# Designing a minibinder for ribosome-binding factor A

The binder covers a patch of bacterial ribosome-binding factor A where threonine-bearing strands lie among helices and loops. Hydrophobic side chains share this surface with charged ones, including arginines.

Target sequence: MASFRRIERANELLREIIGDFLVHRMSDPRLQFVTVTEVQLSPDFHYGKVYFTVLGGEQREKEALEALQSAEPIIREEINRSVHWRFIPRLTFIVDKRIEKAMGVLAILDQIAQNKLEGENEPLAREKPASKKVRRKSAK

Starting binder, 68 residues: SEEEEIYRIIFYMVETNAMRAKKEARKKGDEELIKAVEEVFEEAKKADLKKLIEKLKEMVNLYIQALQ

Predicted complex (target, then binder):
Amino acid sequence: MASFRRIERANELLREIIGDFLVHRMSDPRLQFVTVTEVQLSPDFHYGKVYFTVLGGEQREKEALEALQSAEPIIREEINRSVHWRFIPRLTFIVDKRIEKAMGVLAILDQIAQNKLEGENEPLAREKPASKKVRRKSAK
Amino acid sequence: SEEEEIYRIIFYMVETNAMRAKKEARKKGDEELIKAVEEVFEEAKKADLKKLIEKLKEMVNLYIQALQ
Repeated sequence: MASFRRIERANELLREIIGDFLVHRMSDPRLQFVTVTEVQLSPDFHYGKVYFTVLGGEQREKEALEALQSAEPIIREEINRSVHWRFIPRLTFIVDKRIEKAMGVLAILDQIAQNKLEGENEPLAREKPASKKVRRKSAK
Repeated sequence: SEEEEIYRIIFYMVETNAMRAKKEARKKGDEELIKAVEEVFEEAKKADLKKLIEKLKEMVNLYIQALQ
């Protein structure tokens, strides 16, 4: 069983490996706009959840999911070439819905601001970016 | 934090999709797509996630059309 910190490093490493592979090695148009957003490995490294997003709505999400599932063996081979682990995880691909949730919250706040309450509801600024810097972490 | 994770996701999407579209647009000389890519990068400098996502969607649609 891996420690929490080791699992986090492995999660980040796999996100980068899979993401780069999809960008550079996969020619399927349905996968060209897929972004791998997070990987969650089981503590024993036998299973991994791969969260992804794709722009273009529910139809494109279904197409990307099918393409990823079909590509799972090839993706596992790329992981095996990049790392030398005792186990290469079986992968489950999951649509990441967090952006859609955030957009829904922003739409509600916009509606409140437009309600002609005319008081400035600037206290709702918490839904604006709290951090302006995006860190590109390739922690290994 | 949830906000930090959402920002990370958005900038991963920008990095993946805009850089890919940029390379293809330069290869084909597709000026409309080049402009859309530039708009995504310019919008990414601003703190407006909703507008950034909208620009990213516009760029992706143009890229898909260019592939056809």

At the start, binder helix 1 lies across target T35, T37, R98 and I99, while helix 3 meets target F33, L55 and M103. All structures and outcomes here are computed predictions, untested by experiment. Each variant mutates the binder and is compared with the running best, initially the starting design.

## 1. E3Y

Problem: Binder E3, in helix 1, has no steady target contact. What does tyrosine do here?

Solution: The variant ranks about the same and is not kept. Y3 finds no steady partner either, which probably explains the indifference, although binder K50 and L56 lose their packing on the target.

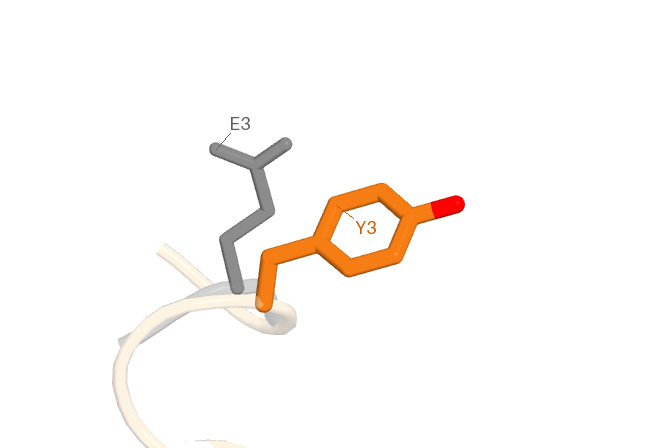
E3Y, with the old binder overlaid on the new pose, shows the old side chain in gray and the new in orange; target residues, blue in close-ups, are too distant to appear. The close-ups each come from a single predicted structure, whose polar contacts are dashed; the text follows the consensus of the predictions, so the two can differ.

## 2. K50E

Problem: Binder K50, in helix 3, rests against target M103 and forms a salt bridge with target D110. How does reversing its charge fare?

Solution: K50E ranks better and becomes the running best. The pose shifts, and E50 only grazes target K132, while binder R20 gains a hydrogen bond to the backbone of target V34 and binder Y63 gains one to target Q32. A negative charge may suit the target's basic tail.

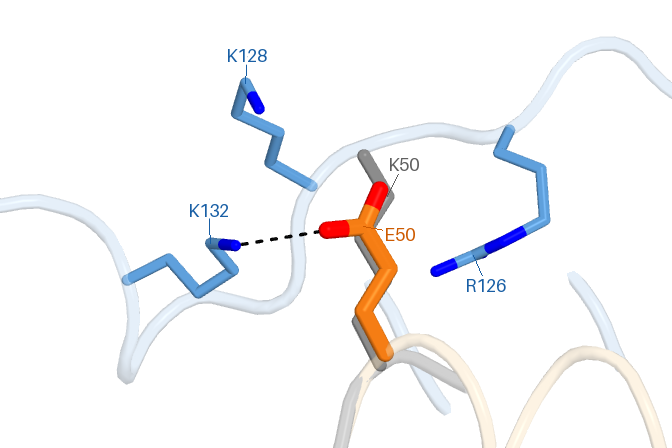
K50E beside target R126, K128 and K132, with the old binder overlaid on the new pose.

## 3. S1H and E2S

Problem: The binder's terminal S1 has no steady contact, and E2, in helix 1, brushes target K101. What follows from histidine and serine, respectively?

Solution: The pair scores below the running best and is dropped. The pose moves, and neither new residue holds a contact. Losing an acid near target K101 may matter, but the two effects cannot be separated.

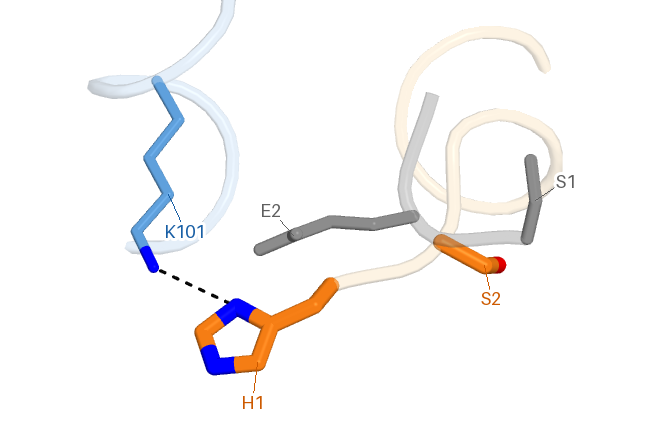
S1H and E2S with target K101.

## 4. R20F

Problem: Binder R20, in helix 1, lies against target V23 and hydrogen-bonds to the backbone of target V34. How does phenylalanine compare?

Solution: The mutation is expected to hurt, so R20 stays. F20 contacts target V23, Q32 and F33, but its ring cannot donate a hydrogen bond. The extra packing apparently does not repay that loss.

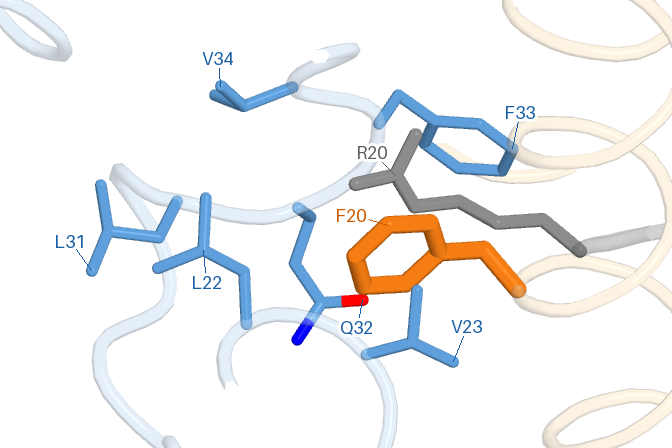
R20F among target V23, Q32, F33 and V34.

## 5. I6F

Problem: Binder I6, in helix 1, lightly contacts target R98 and A102. What happens with a larger, aromatic side chain?

Solution: I6F ranks far worse and is discarded. The binder can no longer be placed with confidence, so its new contacts are unknown. The rigid ring may need more room than the site offers.

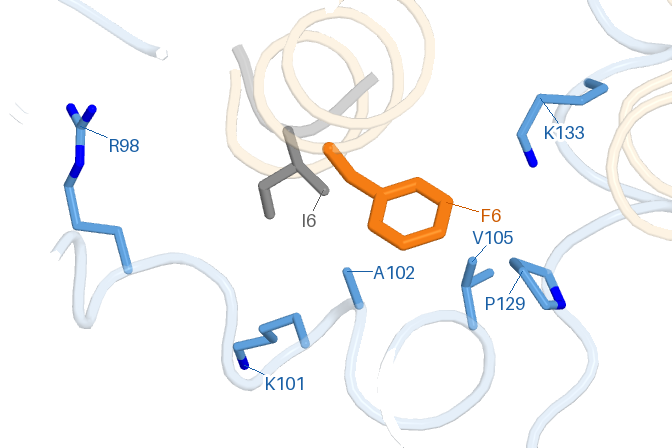
I6F near target R98, K101, A102 and V105.

## 6. E5R

Problem: Binder E5, in helix 1, forms a salt bridge with target R98. How does arginine fare in its place?

Solution: It scores far below the running best, which keeps E5. No reliable pose emerges. A plausible cause is that an attraction to target R98 becomes a repulsion between two positive charges.

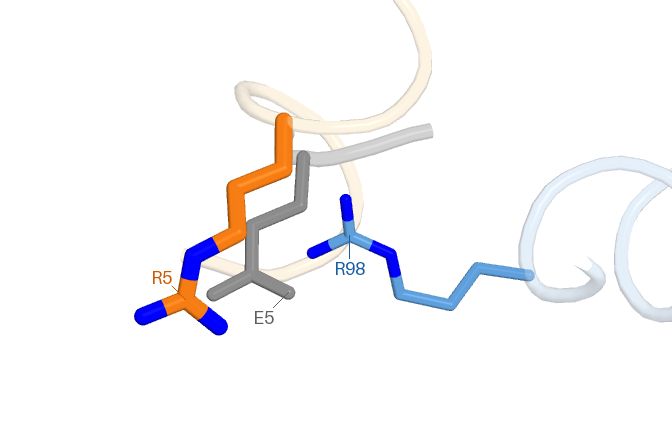
E5R with target R98.

## 7. I9Y and T16H

Problem: In binder helix 1, I9 nestles against target T37, R98 and I99, and T16 against target T35. What do tyrosine at 9 and histidine at 16 bring?

Solution: Together they rank far worse, and neither is kept. The predicted placement is too uncertain to yield contacts. Either ring might crowd the target's strand, but this variant cannot say which.

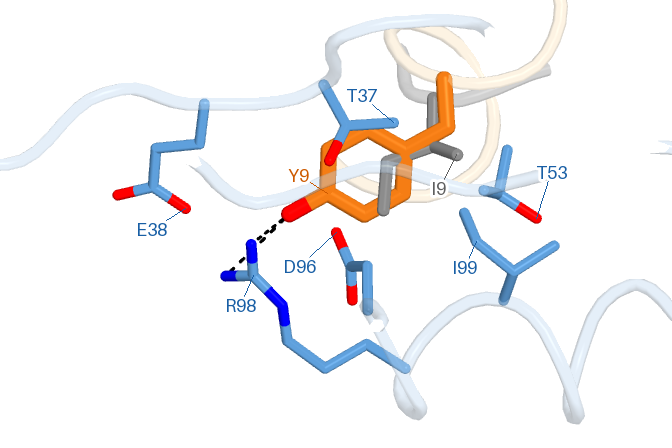
I9Y among target T37, T53, R98 and I99.

## 8. E2L and I9F

Problem: Binder E2 skims target K101, while I9 sits against target T37, R98 and I99. What if they become leucine and phenylalanine?

Solution: This pair is expected to hurt greatly and is set aside. Again there is no trustworthy pose. Two variants now suggest that a ring fits poorly at position 9, though each carries a second mutation that could contribute.

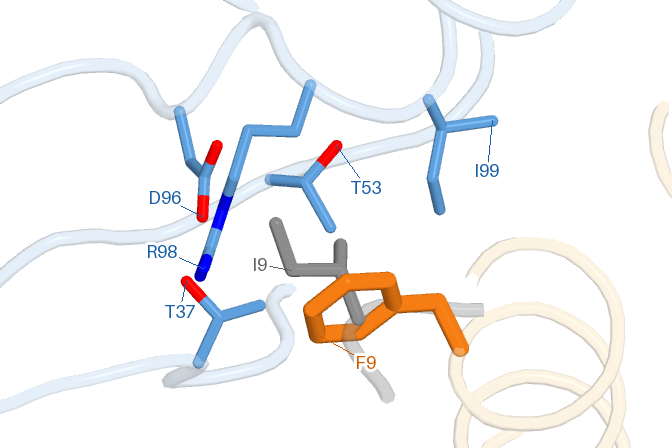
I9F with target T37, T53, D96, R98 and I99.

## 9. N61E and Q65E

Problem: Binder N61 and Q65, in helix 3, have no steady target partners. What is the effect of making both glutamate?

Solution: The variant scores above the running best and replaces it. In a shifted pose, E61 lies against target K116 and E65 just reaches it. Attraction between the acids and this lysine is a reasonable explanation, although neither mutation can be credited alone.

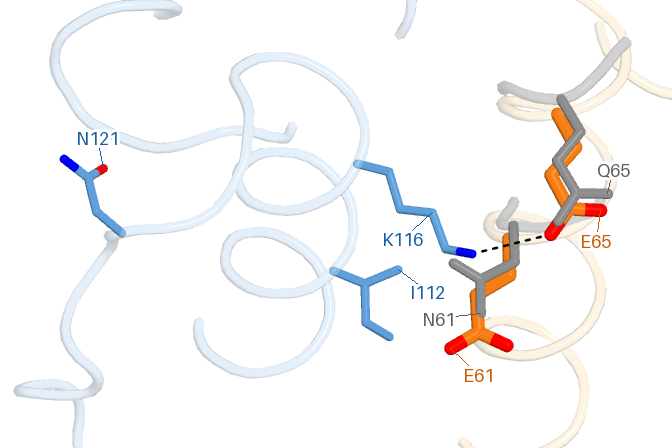
N61E and Q65E near target I112, K116 and N121.

## 10. T16I

Problem: Binder T16 rests on target T35. How does isoleucine, similarly branched but nonpolar, compare?

Solution: It ranks far worse, so T16 remains. The complex has no dependable predicted arrangement. Like histidine in variant 7, isoleucine is larger than threonine, so space may be tight; the lost hydroxyl could also matter.

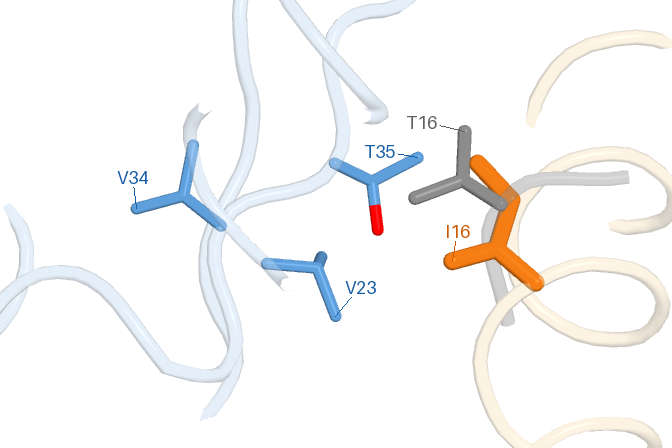
T16I beside target V23, V34 and T35.

## 11. Y12L

Problem: Binder Y12, in helix 1, leans on target R15 and T37. What comes of exchanging it for leucine?

Solution: Y12L scores far above the running best and is carried forward. L12 keeps both partners as the pose shifts. Binder R8 gains a hydrogen bond to the backbone of target T37, despite nearing the like-charged target R15, and binder M13 gains packing on target T53. Binder Y63 loses a hydrogen bond to target Q32. The smaller leucine probably lets helix 1 settle more snugly against the strands.

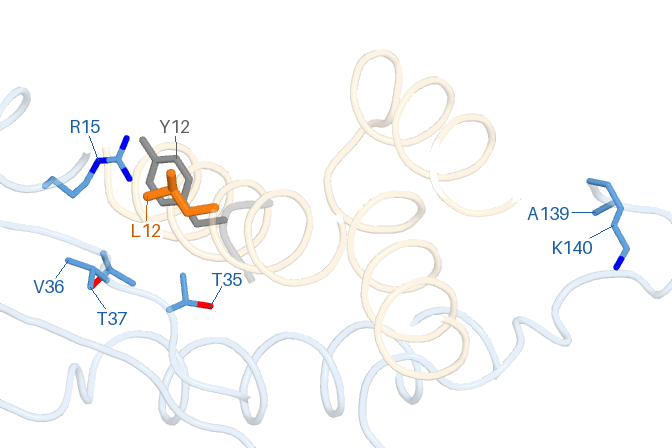
Y12L with target R15, T35, V36 and T37.

## 12. E50K

Problem: In the running best, binder E50 has no steady target contact. What happens when the original lysine returns?

Solution: The reversal ranks far worse, and E50 is retained. K50 has no steady contact either. Binder M19 loses target V23 and binder Y63 loses target Q32, although binder R8 gains a salt bridge with target E38. Local contacts do not explain the result, but both mutations at this position fit a longer-range preference for negative over positive charge.

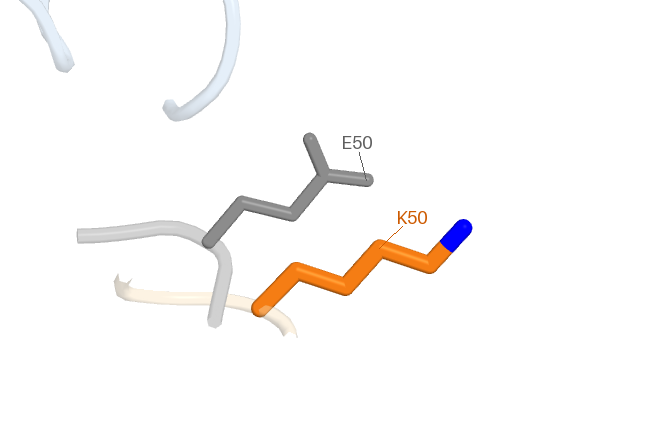
E50K, with the old binder overlaid on the new pose and no target residue near enough to draw.

## 13. L49F

Problem: Binder L49, in helix 3, makes no lasting contact with the target. Does phenylalanine change anything?

Solution: A large drop in rank rules it out. F49 also lacks a steady partner. Some contacts form elsewhere, but binder I10 and M19 lose their packing on target I99 and V23, and binder R20 loses its bond to the backbone of target Q32. The ring might disturb the binder's own helix packing, though the contacts leave the cause unclear.

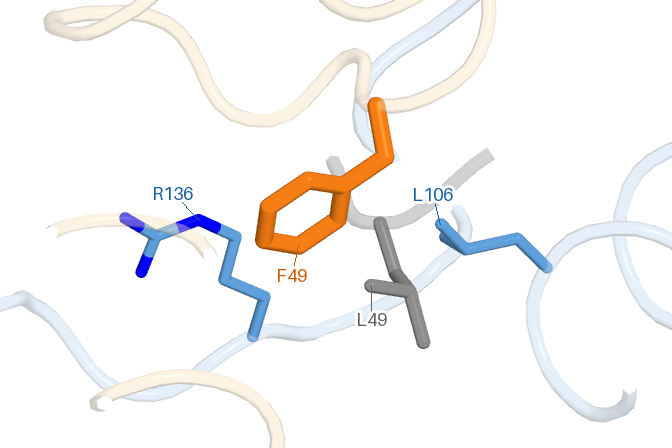
L49F near target L106 and R136, with the old binder overlaid on the new pose.

## 14. I9D

Problem: Binder I9 still contacts target T37, R98 and I99. How does a small acid fare there?

Solution: I9D scores below the running best and is not adopted. D9 keeps contact with target T37 and I99 and forms a salt bridge with target R98, but sits near the negative target D96. That repulsion and the lost hydrophobic surface probably outweigh the bridge.

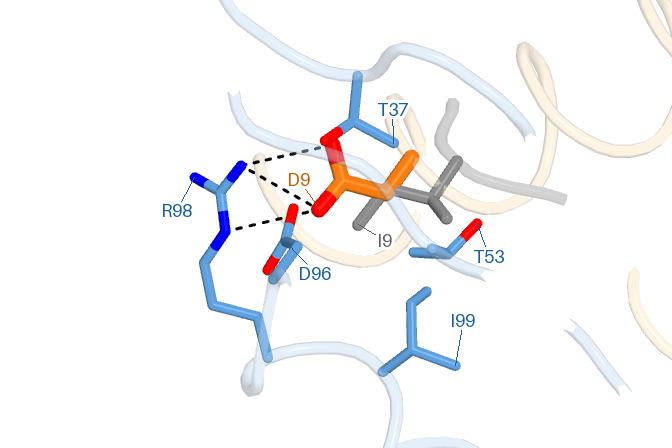
I9D among target T37, D96, R98 and I99.

## 15. R8M and I10Q

Problem: In binder helix 1, R8 bonds to the backbone of target T37 near target R15, and I10 rests on target I99. What do methionine at 8 and glutamine at 10 do?

Solution: They are expected to hurt considerably, and both are dropped. M8 only brushes target T37 and R98. Q10 contacts target A102 and L106 and hydrogen-bonds to the A102 backbone, while binder I9 trades target I99 for A102. Losing the T37 bond or the I99 packing could be responsible; neither is tested alone.

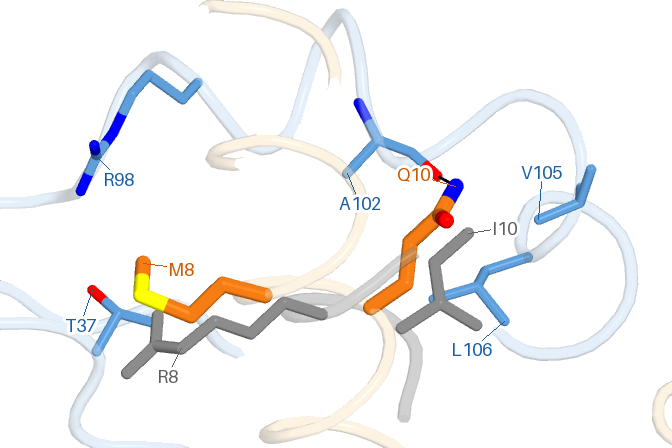
R8M and I10Q with target T37, R98, A102 and L106, the old binder overlaid on the new pose.

## 16. V60I

Problem: Binder V60, in helix 3, touches target L55. What does one more carbon do?

Solution: The ranking is essentially unchanged, and V60 stays. I60 meets the same leucine, suggesting that either branched hydrophobic residue serves.

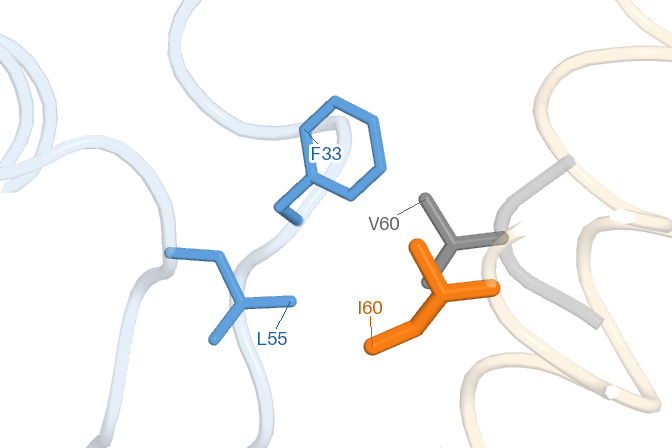
V60I beside target F33 and L55.

## 17. E5N and K23G

Problem: In binder helix 1, E5 pairs with target R98, and K23 hydrogen-bonds to the backbone of target V23. How do asparagine at 5 and glycine at 23 compare?

Solution: The variant scores about level with the running best and is not kept. N5 only grazes target R98, and G23 has no steady contact. Unless the effects offset each other, neither interaction seems essential. E5R therefore probably suffers more from arginine's charge or size than from the missing bridge.

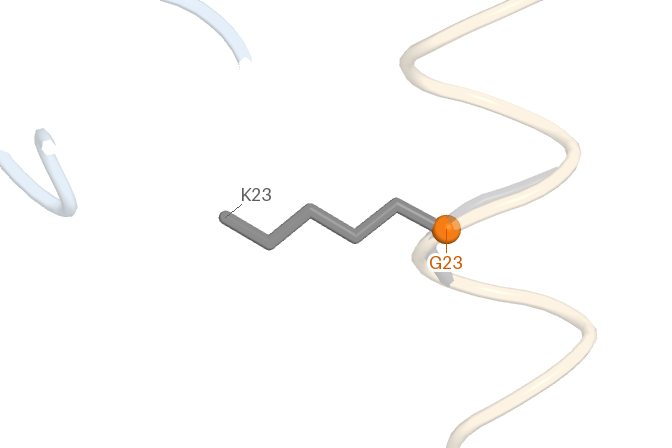
K23G, with the old binder overlaid on the new pose and no target residue near enough to draw.

## What this target wants from a binder

The overall best is variant 11, carrying Y12L, K50E, N61E and Q65E. It ranks far better than the start, and its interface is confidently predicted.

Final binder: SEEEEIYRIIFLMVETNAMRAKKEARKKGDEELIKAVEEVFEEAKKADLEKLIEKLKEMVELYIEALQ

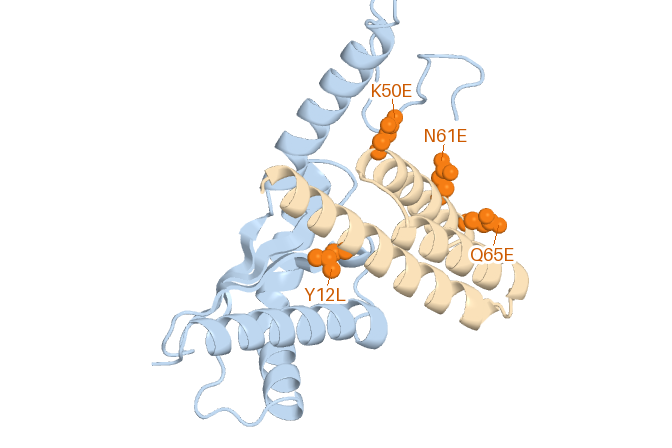
The final complex, with the target pale blue, the binder pale orange and side chains that differ from the start as orange spheres.

The predictions favor compact aliphatic side chains along binder helix 1: I9 against target T37, R98 and I99, and L12 against target R15 and T37. Binder I10 and M13 extend this hydrophobic face, and the small T16 suits target T35. Arginines reach the target's backbone, binder R20 at target L31, Q32 and V34, and binder R8 at target T37, though R8 is never tested alone.

On binder helix 3, valine or isoleucine at 60 covers target L55, while the unmutated Y63 and I64 cover target F33. Glutamate is favored over lysine at 50, and glutamates are favored as a pair at 61 and 65, near target K116.

In the binder, the predictions argue against arginine at 5, aspartate at 9, isoleucine at 16, and phenylalanine at 6, 20 or 49. Aromatic rings at 9 also look unfavorable, on the weaker evidence of paired mutations.